Sequence changes in a helical minibinder against a DUF72 domain-containing protein

Trp32 stands out in the site studied here: a large aromatic residue on a helix of the target, a DUF72 domain-containing protein from an endosymbiont of Galathealinum brachiosum. Tyr36 lies on the same helix, and acidic residues surround the pair, among them Asp31, Glu40, Asp63, Asp64 and Glu67. The binder is a 64-residue minibinder that presents two helices and the loop between them. Every structure and binding outcome reported below is the output of a model, and none has been measured.

Target sequence: MIHDKTIRVGACDWDHAHWQGSFYPDDLPVDWRLTYYANEYSAVLVPESKWRSKEADFEQWADDVPEGFRFYFLTSRADEEDGSVVSLVNIYLGDMFAGFVQPEGNDQVDLIHFESKSLREWKGWLQEADSKVVFLTDENPGIKQLSEFQSLVQLMGL

Starting binder sequence: MSLEELRRRRRRFERFLERNLGTVIDYFERGEISPRTFADALERLITQEIRERRAEARLLARLR

Predicted complex (target, then binder):
Amino acid sequence: MIHDKTIRVGACDWDHAHWQGSFYPDDLPVDWRLTYYANEYSAVLVPESKWRSKEADFEQWADDVPEGFRFYFLTSRADEEDGSVVSLVNIYLGDMFAGFVQPEGNDQVDLIHFESKSLREWKGWLQEADSKVVFLTDENPGIKQLSEFQSLVQLMGL
Amino acid sequence: MSLEELRRRRRRFERFLERNLGTVIDYFERGEISPRTFADALERLITQEIRERRAEARLLARLR
């Protein structure tokens, strides 16, 4: 059986105004964006400014997503974990928290710019990839890019 | 995964579904979303229930 390799695909952040009228219905309330996103993608890379913000509400994020969804937190600080944030994350996100990720990624998480390669090149890259999750981190990410990459992953049986 | 863990998963999903159905119904009743957006949101919640039922069935089969 060749489905022992499963790759999650996601974006950096869900809260993109330019997705209104395309991915999100143009009248979708902002506070339902995460739930809507989580119906299509099973992981998200949360920008550092978002999870460090006083307005971050980990309990609400956990309530807005289905079972199996994963949050990854982007961090620019190589050797520093915020102890108070880690405590709140463990309390409210629990198993949904998949870890901190630096911009260069790690052995399980790849951060990519979709426009850096052709689809043929991405197919070759995916055949050699060992990652569990791939985040498209293009500036001003387009929902078409995310959808095309996810379709490629699915067609390859990954 | 134990049977108790599977029951906990089921309760959590039921709470997720109840909360989000309530939220979407409230938006629609207050006129904040169109009938088209309401139907789209309901369809997505139904899709999640189908996925969860399939996941639960697979997990139950592995407990034998």

In the starting model, helix 1 of the binder runs from Arg9 and Arg12, near target Glu67, through Phe16, Arg19 and Asn20 to Tyr27. Ile33 and Ser34 sit in the loop, by target Pro29 and Asp27. Helix 2 places Asp40, Ala41, Arg44, Leu45, Gln48 and Arg51 along the target helix that holds Trp32 and Tyr36. Each round below is compared with the best design so far.

Round 1 tests R19Y/I33F, one mutation in helix 1 and one in the loop. Binding-wise, the R19Y/I33F variant is predicted to be severely impaired, and the starting design stays the best so far. Before the change, binder Arg19 lies against target Asp63 and binder Ile33 against target Pro29. The model gives no reliable placement for the variant, so its contacts cannot explain the result, and the two mutations cannot be separated.

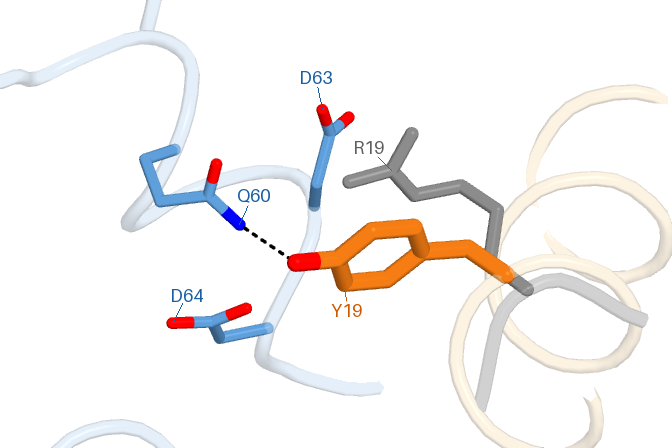
Close-up of R19Y beside target Gln60, Asp63 and Asp64, with the old side chain in gray, the new one in orange and the target's residues in blue. Dashes in these pictures mark polar contacts in a single prediction; the text goes by what most predictions agree on, which may be fewer bonds.

Round 2 tests R51E, near the end of the helix 2 contact surface. With R51E, the binder is predicted to hold the target less firmly, and the starting design is kept. The side chain of binder Arg51 hydrogen-bonds to the backbone of target Asn39, whereas Glu51 makes no lasting contact with the target. The loss of that hydrogen bond probably accounts for some of the decline.

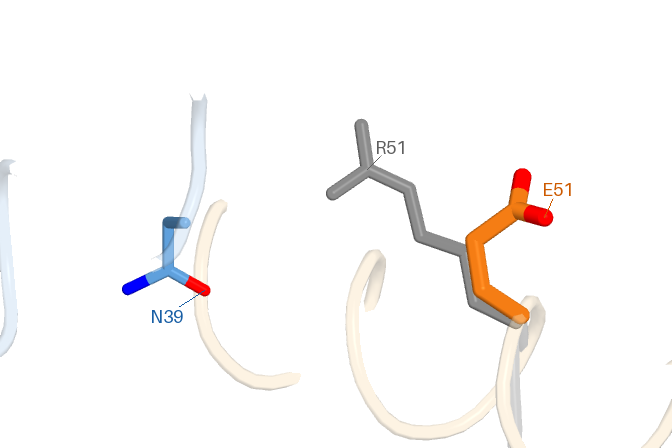
Close-up of R51E beside target Asn39.

Round 3 tests I33N, in the loop. Variant I33N is annotated as strongly affinity-lowering by the model, so the best design so far is unchanged. Ile33 of the binder rests against target Pro29, and no dependable pose is available for Asn33. A likely reason is polarity: asparagine is a poor substitute for a greasy side chain resting against proline.

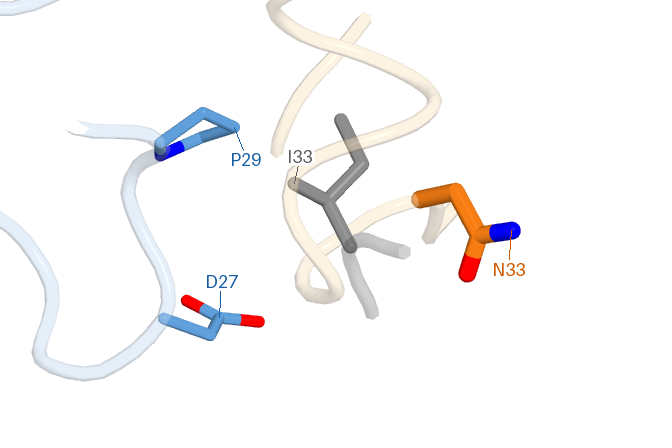
Close-up of I33N, laid onto the earlier design's pose, beside target Asp27 and Pro29.

Round 4 tests R19E/N20P/E32D/D40Y, which spans both helices and the loop. Binding-wise, this variant is predicted to be greatly impaired and is not carried forward. In the best design so far, binder Arg19 touches target Asp63, Asn20 hydrogen-bonds to Trp32 and Thr35, Glu32 only grazes Asp27, and Asp40 hydrogen-bonds to Tyr36. The variant has no trustworthy pose. Proline tends to disrupt helices, so N20P may contribute, but the round does not isolate it.

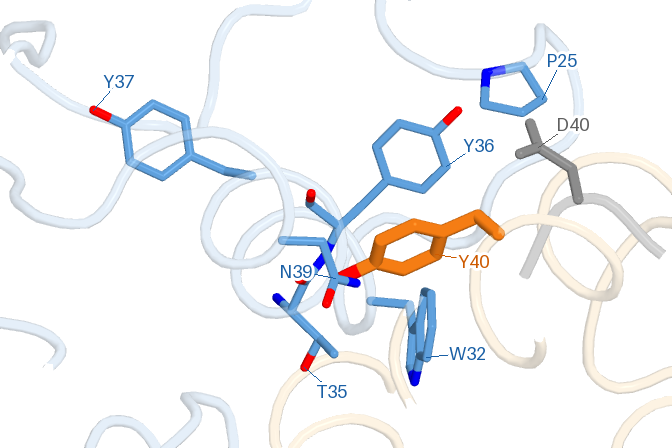
Close-up of D40Y, laid onto the earlier design's pose, beside target Pro25, Trp32, Thr35, Tyr36, Tyr37 and Asn39.

Round 5 tests R19A/S34T/D40R/R51H. With R19A/S34T/D40R/R51H, the binder is expected to hold the target much less firmly, and the starting design remains the reference. The residues replaced include Ser34, which hydrogen-bonds to target Asp27 through both its backbone and its side chain, along with Asp40 at target Tyr36, Arg51 at the backbone of Asn39 and Arg19 at Asp63. The model does not settle on a pose, and the round cannot say which mutation does the harm.

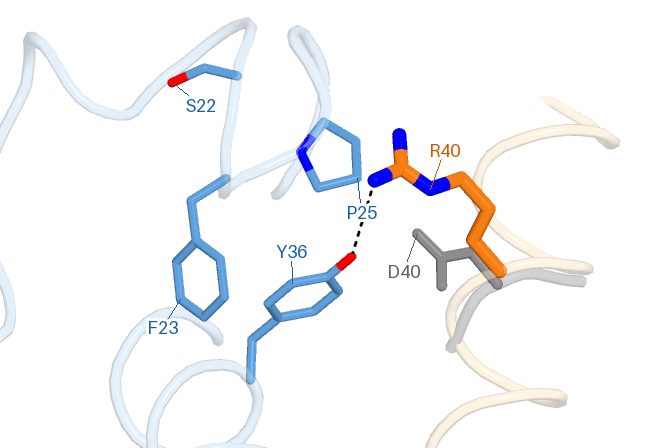
Close-up of D40R beside target Ser22, Phe23, Pro25 and Tyr36.

Round 6 tests R12H, in the first part of helix 1. Variant R12H is annotated as affinity-lowering in the prediction, and the starting design stays in place. Binder Arg12 forms a salt bridge with target Glu67 and rests on Met96. His12 still touches both residues, but the salt bridge is gone. Histidine is often uncharged near neutral pH, so weaker charge pairing with Glu67 is a plausible cause.

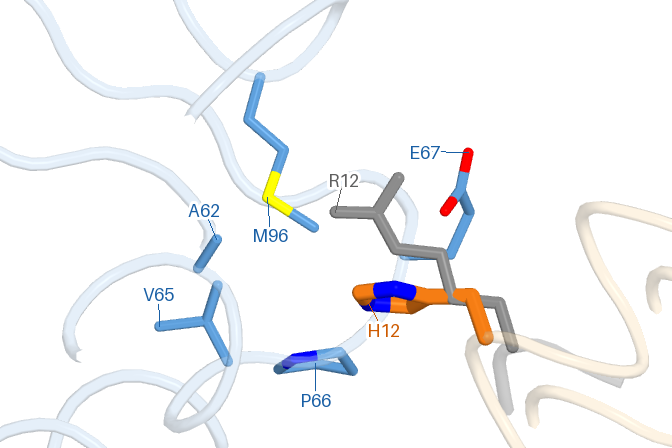
Close-up of R12H beside target Ala62, Val65, Pro66, Glu67 and Met96.

Round 7 tests A41L, in helix 2 where it faces target Trp32. Binding-wise, the A41L variant is predicted to be improved, and it becomes the best design so far. Binder Ala41 touches Trp32 alone, while Leu41 reaches Leu28, Trp32 and Tyr36 of the target. Arg12 also gains packing against Glu67, and Asp40 loses its packing against Tyr36. The larger hydrophobic side chain probably helps by covering more of this greasy patch.

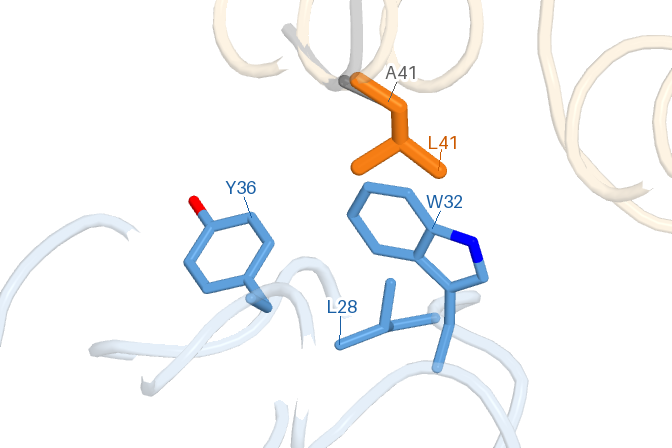
Close-up of A41L beside target Leu28, Trp32 and Tyr36.

Round 8 tests R9F, at the start of the helix 1 contact surface. With R9F, the binder is predicted to hold the target far less firmly, and the A41L design is retained. Binder Arg9 both packs against target Glu67 and pairs with it in a salt bridge; Phe9 keeps only the packing. The modelled pose also shifts, and Arg12 loses its packing against Glu67. Phenylalanine cannot answer the negative charge of Glu67, which may be part of the reason.

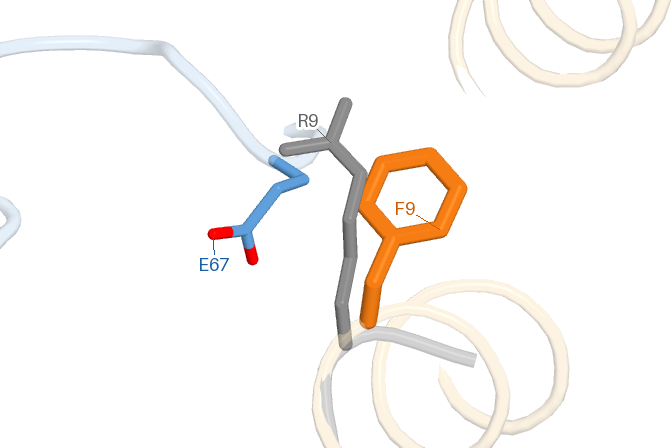
Close-up of R9F beside target Glu67.

Round 9 tests R19L/Y27A/R44A/Q48N. Variant R19L/Y27A/R44A/Q48N is annotated as strongly affinity-lowering by the model, and the A41L design stands. The binder residues replaced are Arg19, in a salt bridge with target Asp63; Tyr27, against Pro29 and Trp32; Arg44, which hydrogen-bonds to Tyr36 and forms a salt bridge with Glu40; and Gln48, which hydrogen-bonds to Asn39 and touches Pro66. With no firm pose for the variant, the damage cannot be divided among them.

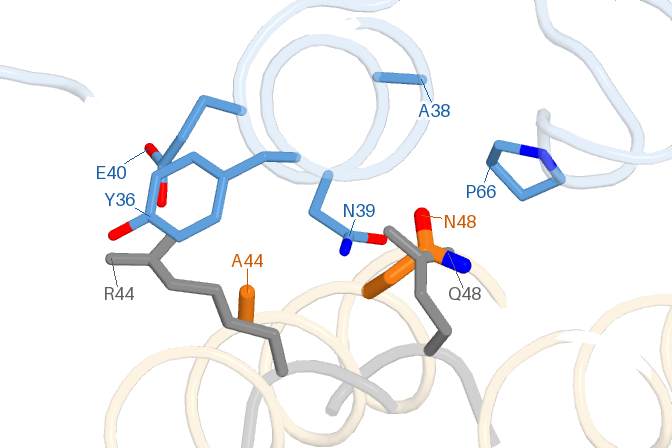
Close-up of R44A and Q48N beside target Tyr36, Ala38, Asn39, Glu40 and Pro66.

Round 10 tests R8A/R19Y/V24A/S34T. Binding-wise, this variant is predicted to be improved, and it replaces the A41L design as the best so far, with Leu41 kept. Binder Tyr19 gives up the salt bridge with target Asp63 but still packs there and gains a hydrogen bond to Gln60. Ala24 stays against Trp32, Thr34 keeps both kinds of hydrogen bond to Asp27, and residue 8 has no steady contact before or after. Tyr27 gains packing on Asp31, and Asp40 on Tyr36. These contacts do not show which mutation helps.

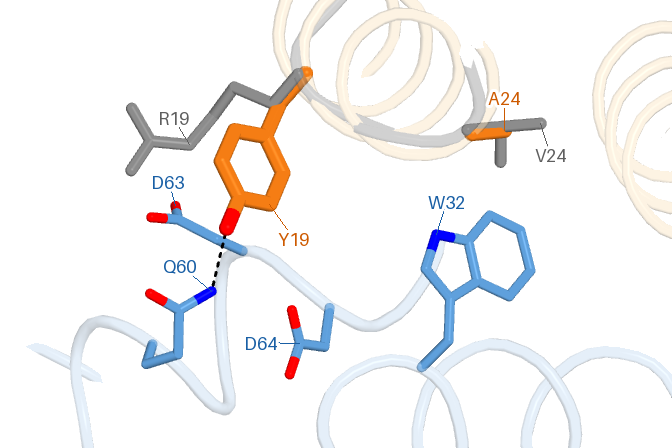
Close-up of R19Y and V24A beside target Trp32, Gln60, Asp63 and Asp64.

Round 11 tests F16L/N20R/Y27F/L45I. With F16L/N20R/Y27F/L45I, the binder is predicted to hold the target much less firmly, and the round 10 design is kept. Before the change, binder Phe16 packs against target Asp64, Val65 and Pro66; the Asn20 side chain hydrogen-bonds to Thr35 and to the backbone of Asp63; Tyr27 hydrogen-bonds to Asp31; and Leu45 packs on Trp32. The variant's pose is too uncertain to interpret, and no single mutation can be blamed.

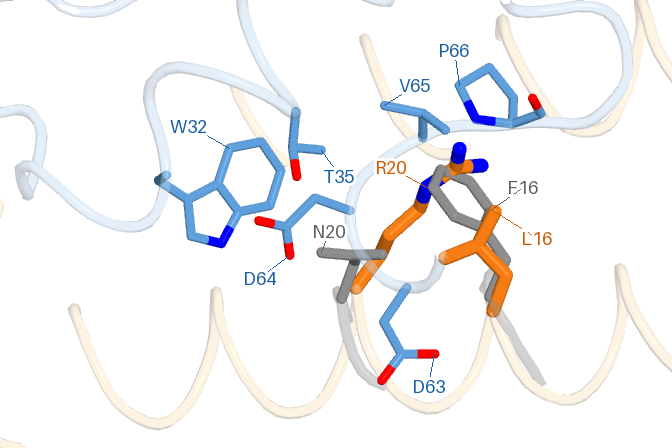
Close-up of N20R and F16L, laid onto the earlier design's pose, beside target Trp32, Thr35, Asp63, Asp64, Val65 and Pro66.

Round 12 tests F16H/E52D. Variant F16H/E52D is annotated as strongly affinity-lowering in the prediction, and the round 10 design remains the best so far. Phe16 of the binder sits against target Asp64, Val65 and Pro66, while Glu52 has only a marginal contact with Glu67. No convincing pose emerges for the variant. Histidine is more polar than phenylalanine and may suit Val65 and Pro66 poorly, though E52D changes at the same time.

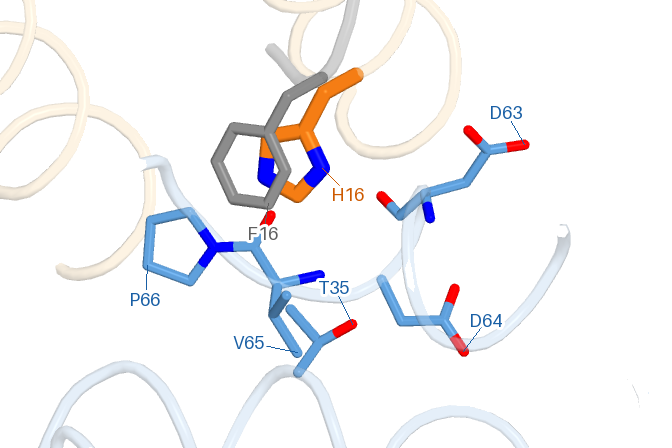
Close-up of F16H beside target Thr35, Asp63, Asp64, Val65 and Pro66.

Round 13 tests N20Y, in the middle of helix 1. Binding-wise, the N20Y variant is predicted to be severely impaired, so the round 10 design is retained. The side chain of binder Asn20 hydrogen-bonds to target Thr35 and to the backbone of Asp63; Tyr20 instead packs on Trp32, Thr35 and Asn39. Around it, Tyr19 gains a hydrogen bond to Asp64 and Gln48 one to the backbone of Asn39, but Thr23 loses its hydrogen bond to Trp32, and Tyr27 and Asp40 lose packing on Asp31 and Tyr36. The bulk of tyrosine may disturb its neighbors, although the mixed contacts do not fully explain so large a drop.

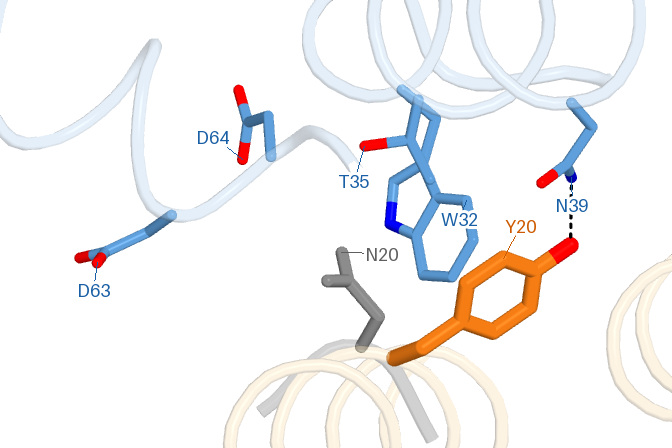
Close-up of N20Y beside target Trp32, Thr35, Asn39, Asp63 and Asp64.

Round 14 tests Y19R/N20G, which restores arginine at position 19 and places glycine beside it. With Y19R/N20G, the binder is predicted to hold the target more firmly, and this variant becomes the best design so far. Binder Arg19 hydrogen-bonds to target Thr35 and forms a salt bridge with Asp64, replacing Tyr19's contacts with Gln60 and Asp63. Gly20 gives up the hydrogen bonds of Asn20 and only skims Trp32, while Arg15 gains a salt bridge with Asp63. The added charge pairing probably helps, but the separate effects of the two mutations remain unknown.

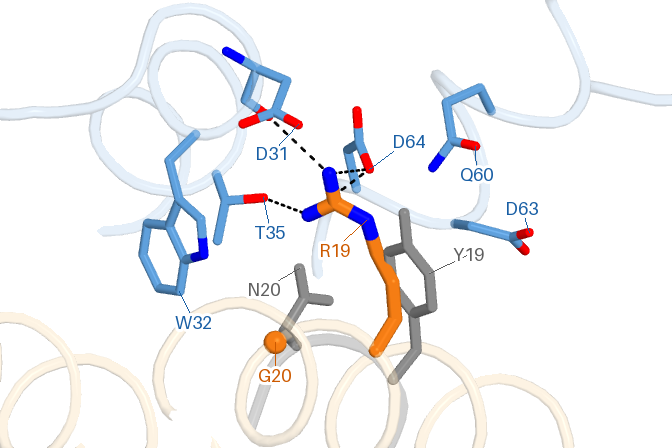
Close-up of Y19R and N20G beside target Asp31, Trp32, Thr35, Gln60, Asp63 and Asp64.

Round 15 tests F16L on its own. Variant F16L is annotated as affinity-lowering by the model, and the round 14 design stays the best so far. Binder Phe16 packs against target Thr35, Asp64, Val65 and Pro66, whereas Leu16 reaches only Val65 and Pro66. Arg12 gains a hydrogen bond to the backbone of Ala62 and packing on Met96, but Arg9 loses its salt bridge with Glu67 and Glu52 its packing there. Leucine's smaller side chain probably fills this spot less well.

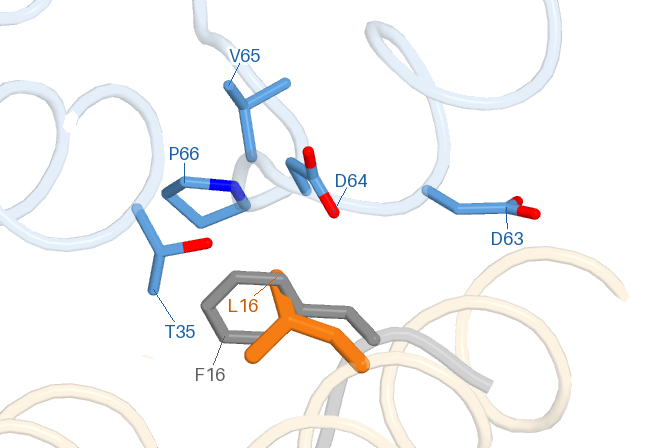
Close-up of F16L beside target Thr35, Asp63, Asp64, Val65 and Pro66.

Round 16 tests F16L/I33Y/D40S/E52D. Binding-wise, this variant is predicted to be greatly impaired, and the round 14 design is kept. The mutations replace binder Phe16 in its pocket, Ile33 against target Asp27 and Pro29, Asp40 with its hydrogen bond to Tyr36, and Glu52 against Glu67. The model offers no clear pose. F16L alone is predicted to be harmful, but how much the other mutations add is unresolved.

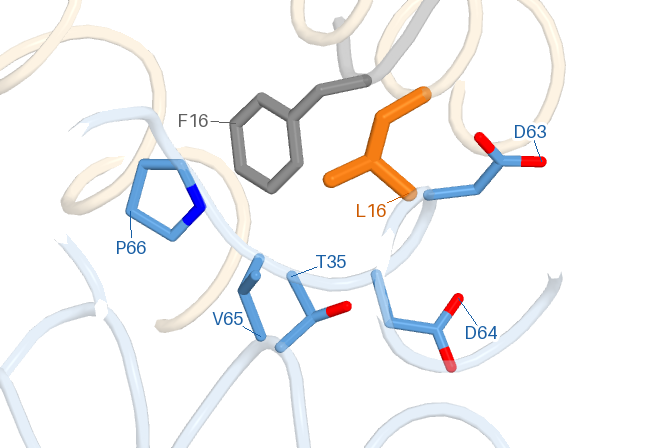
Close-up of F16L, laid onto the earlier design's pose, beside target Thr35, Asp63, Asp64, Val65 and Pro66.

The best design overall is therefore the one from round 14, predicted to bind far better than the starting design. It differs from the start by R8A, N20G, V24A, S34T and A41L, with the original arginine at position 19.

Final binder sequence: MSLEELRARRRRFERFLERGLGTAIDYFERGEITPRTFADLLERLITQEIRERRAEARLLARLR

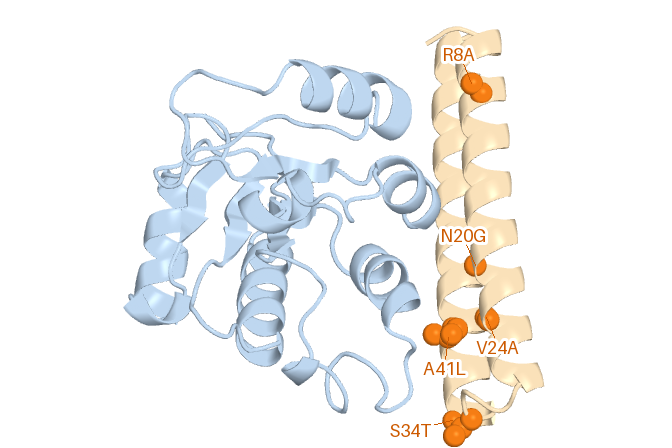
The whole final complex, with the target in pale blue, the binder in pale orange and the side chains that differ from the start as orange spheres.

Taken together, the predictions favor a binder that covers the Trp32 and Tyr36 face with hydrophobic side chains and meets the surrounding acids with positive charge. Position 41 carries the clearest gain: leucine outperforms alanine there when changed alone. Position 16 favors phenylalanine, since leucine alone is worse and histidine fails alongside E52D. Position 33 favors isoleucine: asparagine alone does badly, while phenylalanine and tyrosine fail only in combinations.

At the acidic edge, arginine is favored at positions 9 and 12, facing Glu67, and at position 51, where it reaches the backbone of Asn39. Position 19 accepts arginine or tyrosine in improved designs; glutamate, alanine and leucine appear there only in failed combinations. Position 20 seems to favor a small residue. Glycine is part of an improved pair and tyrosine alone is strongly disfavored, while proline and arginine occur only in failed groups. Threonine at position 34 keeps the hydrogen bonds to Asp27, yet it appears in both a failed and an improved group, so its own effect is open.

Tyr27, Asp40, Arg44, Leu45 and Gln48 also line the modelled interface, but their replacements were tried only in groups, so keeping them is a cautious choice rather than a proven need. What the predictions advise against most clearly is removing positive charge near Glu67, placing a polar side chain at position 33, shrinking Phe16 and putting bulk at position 20.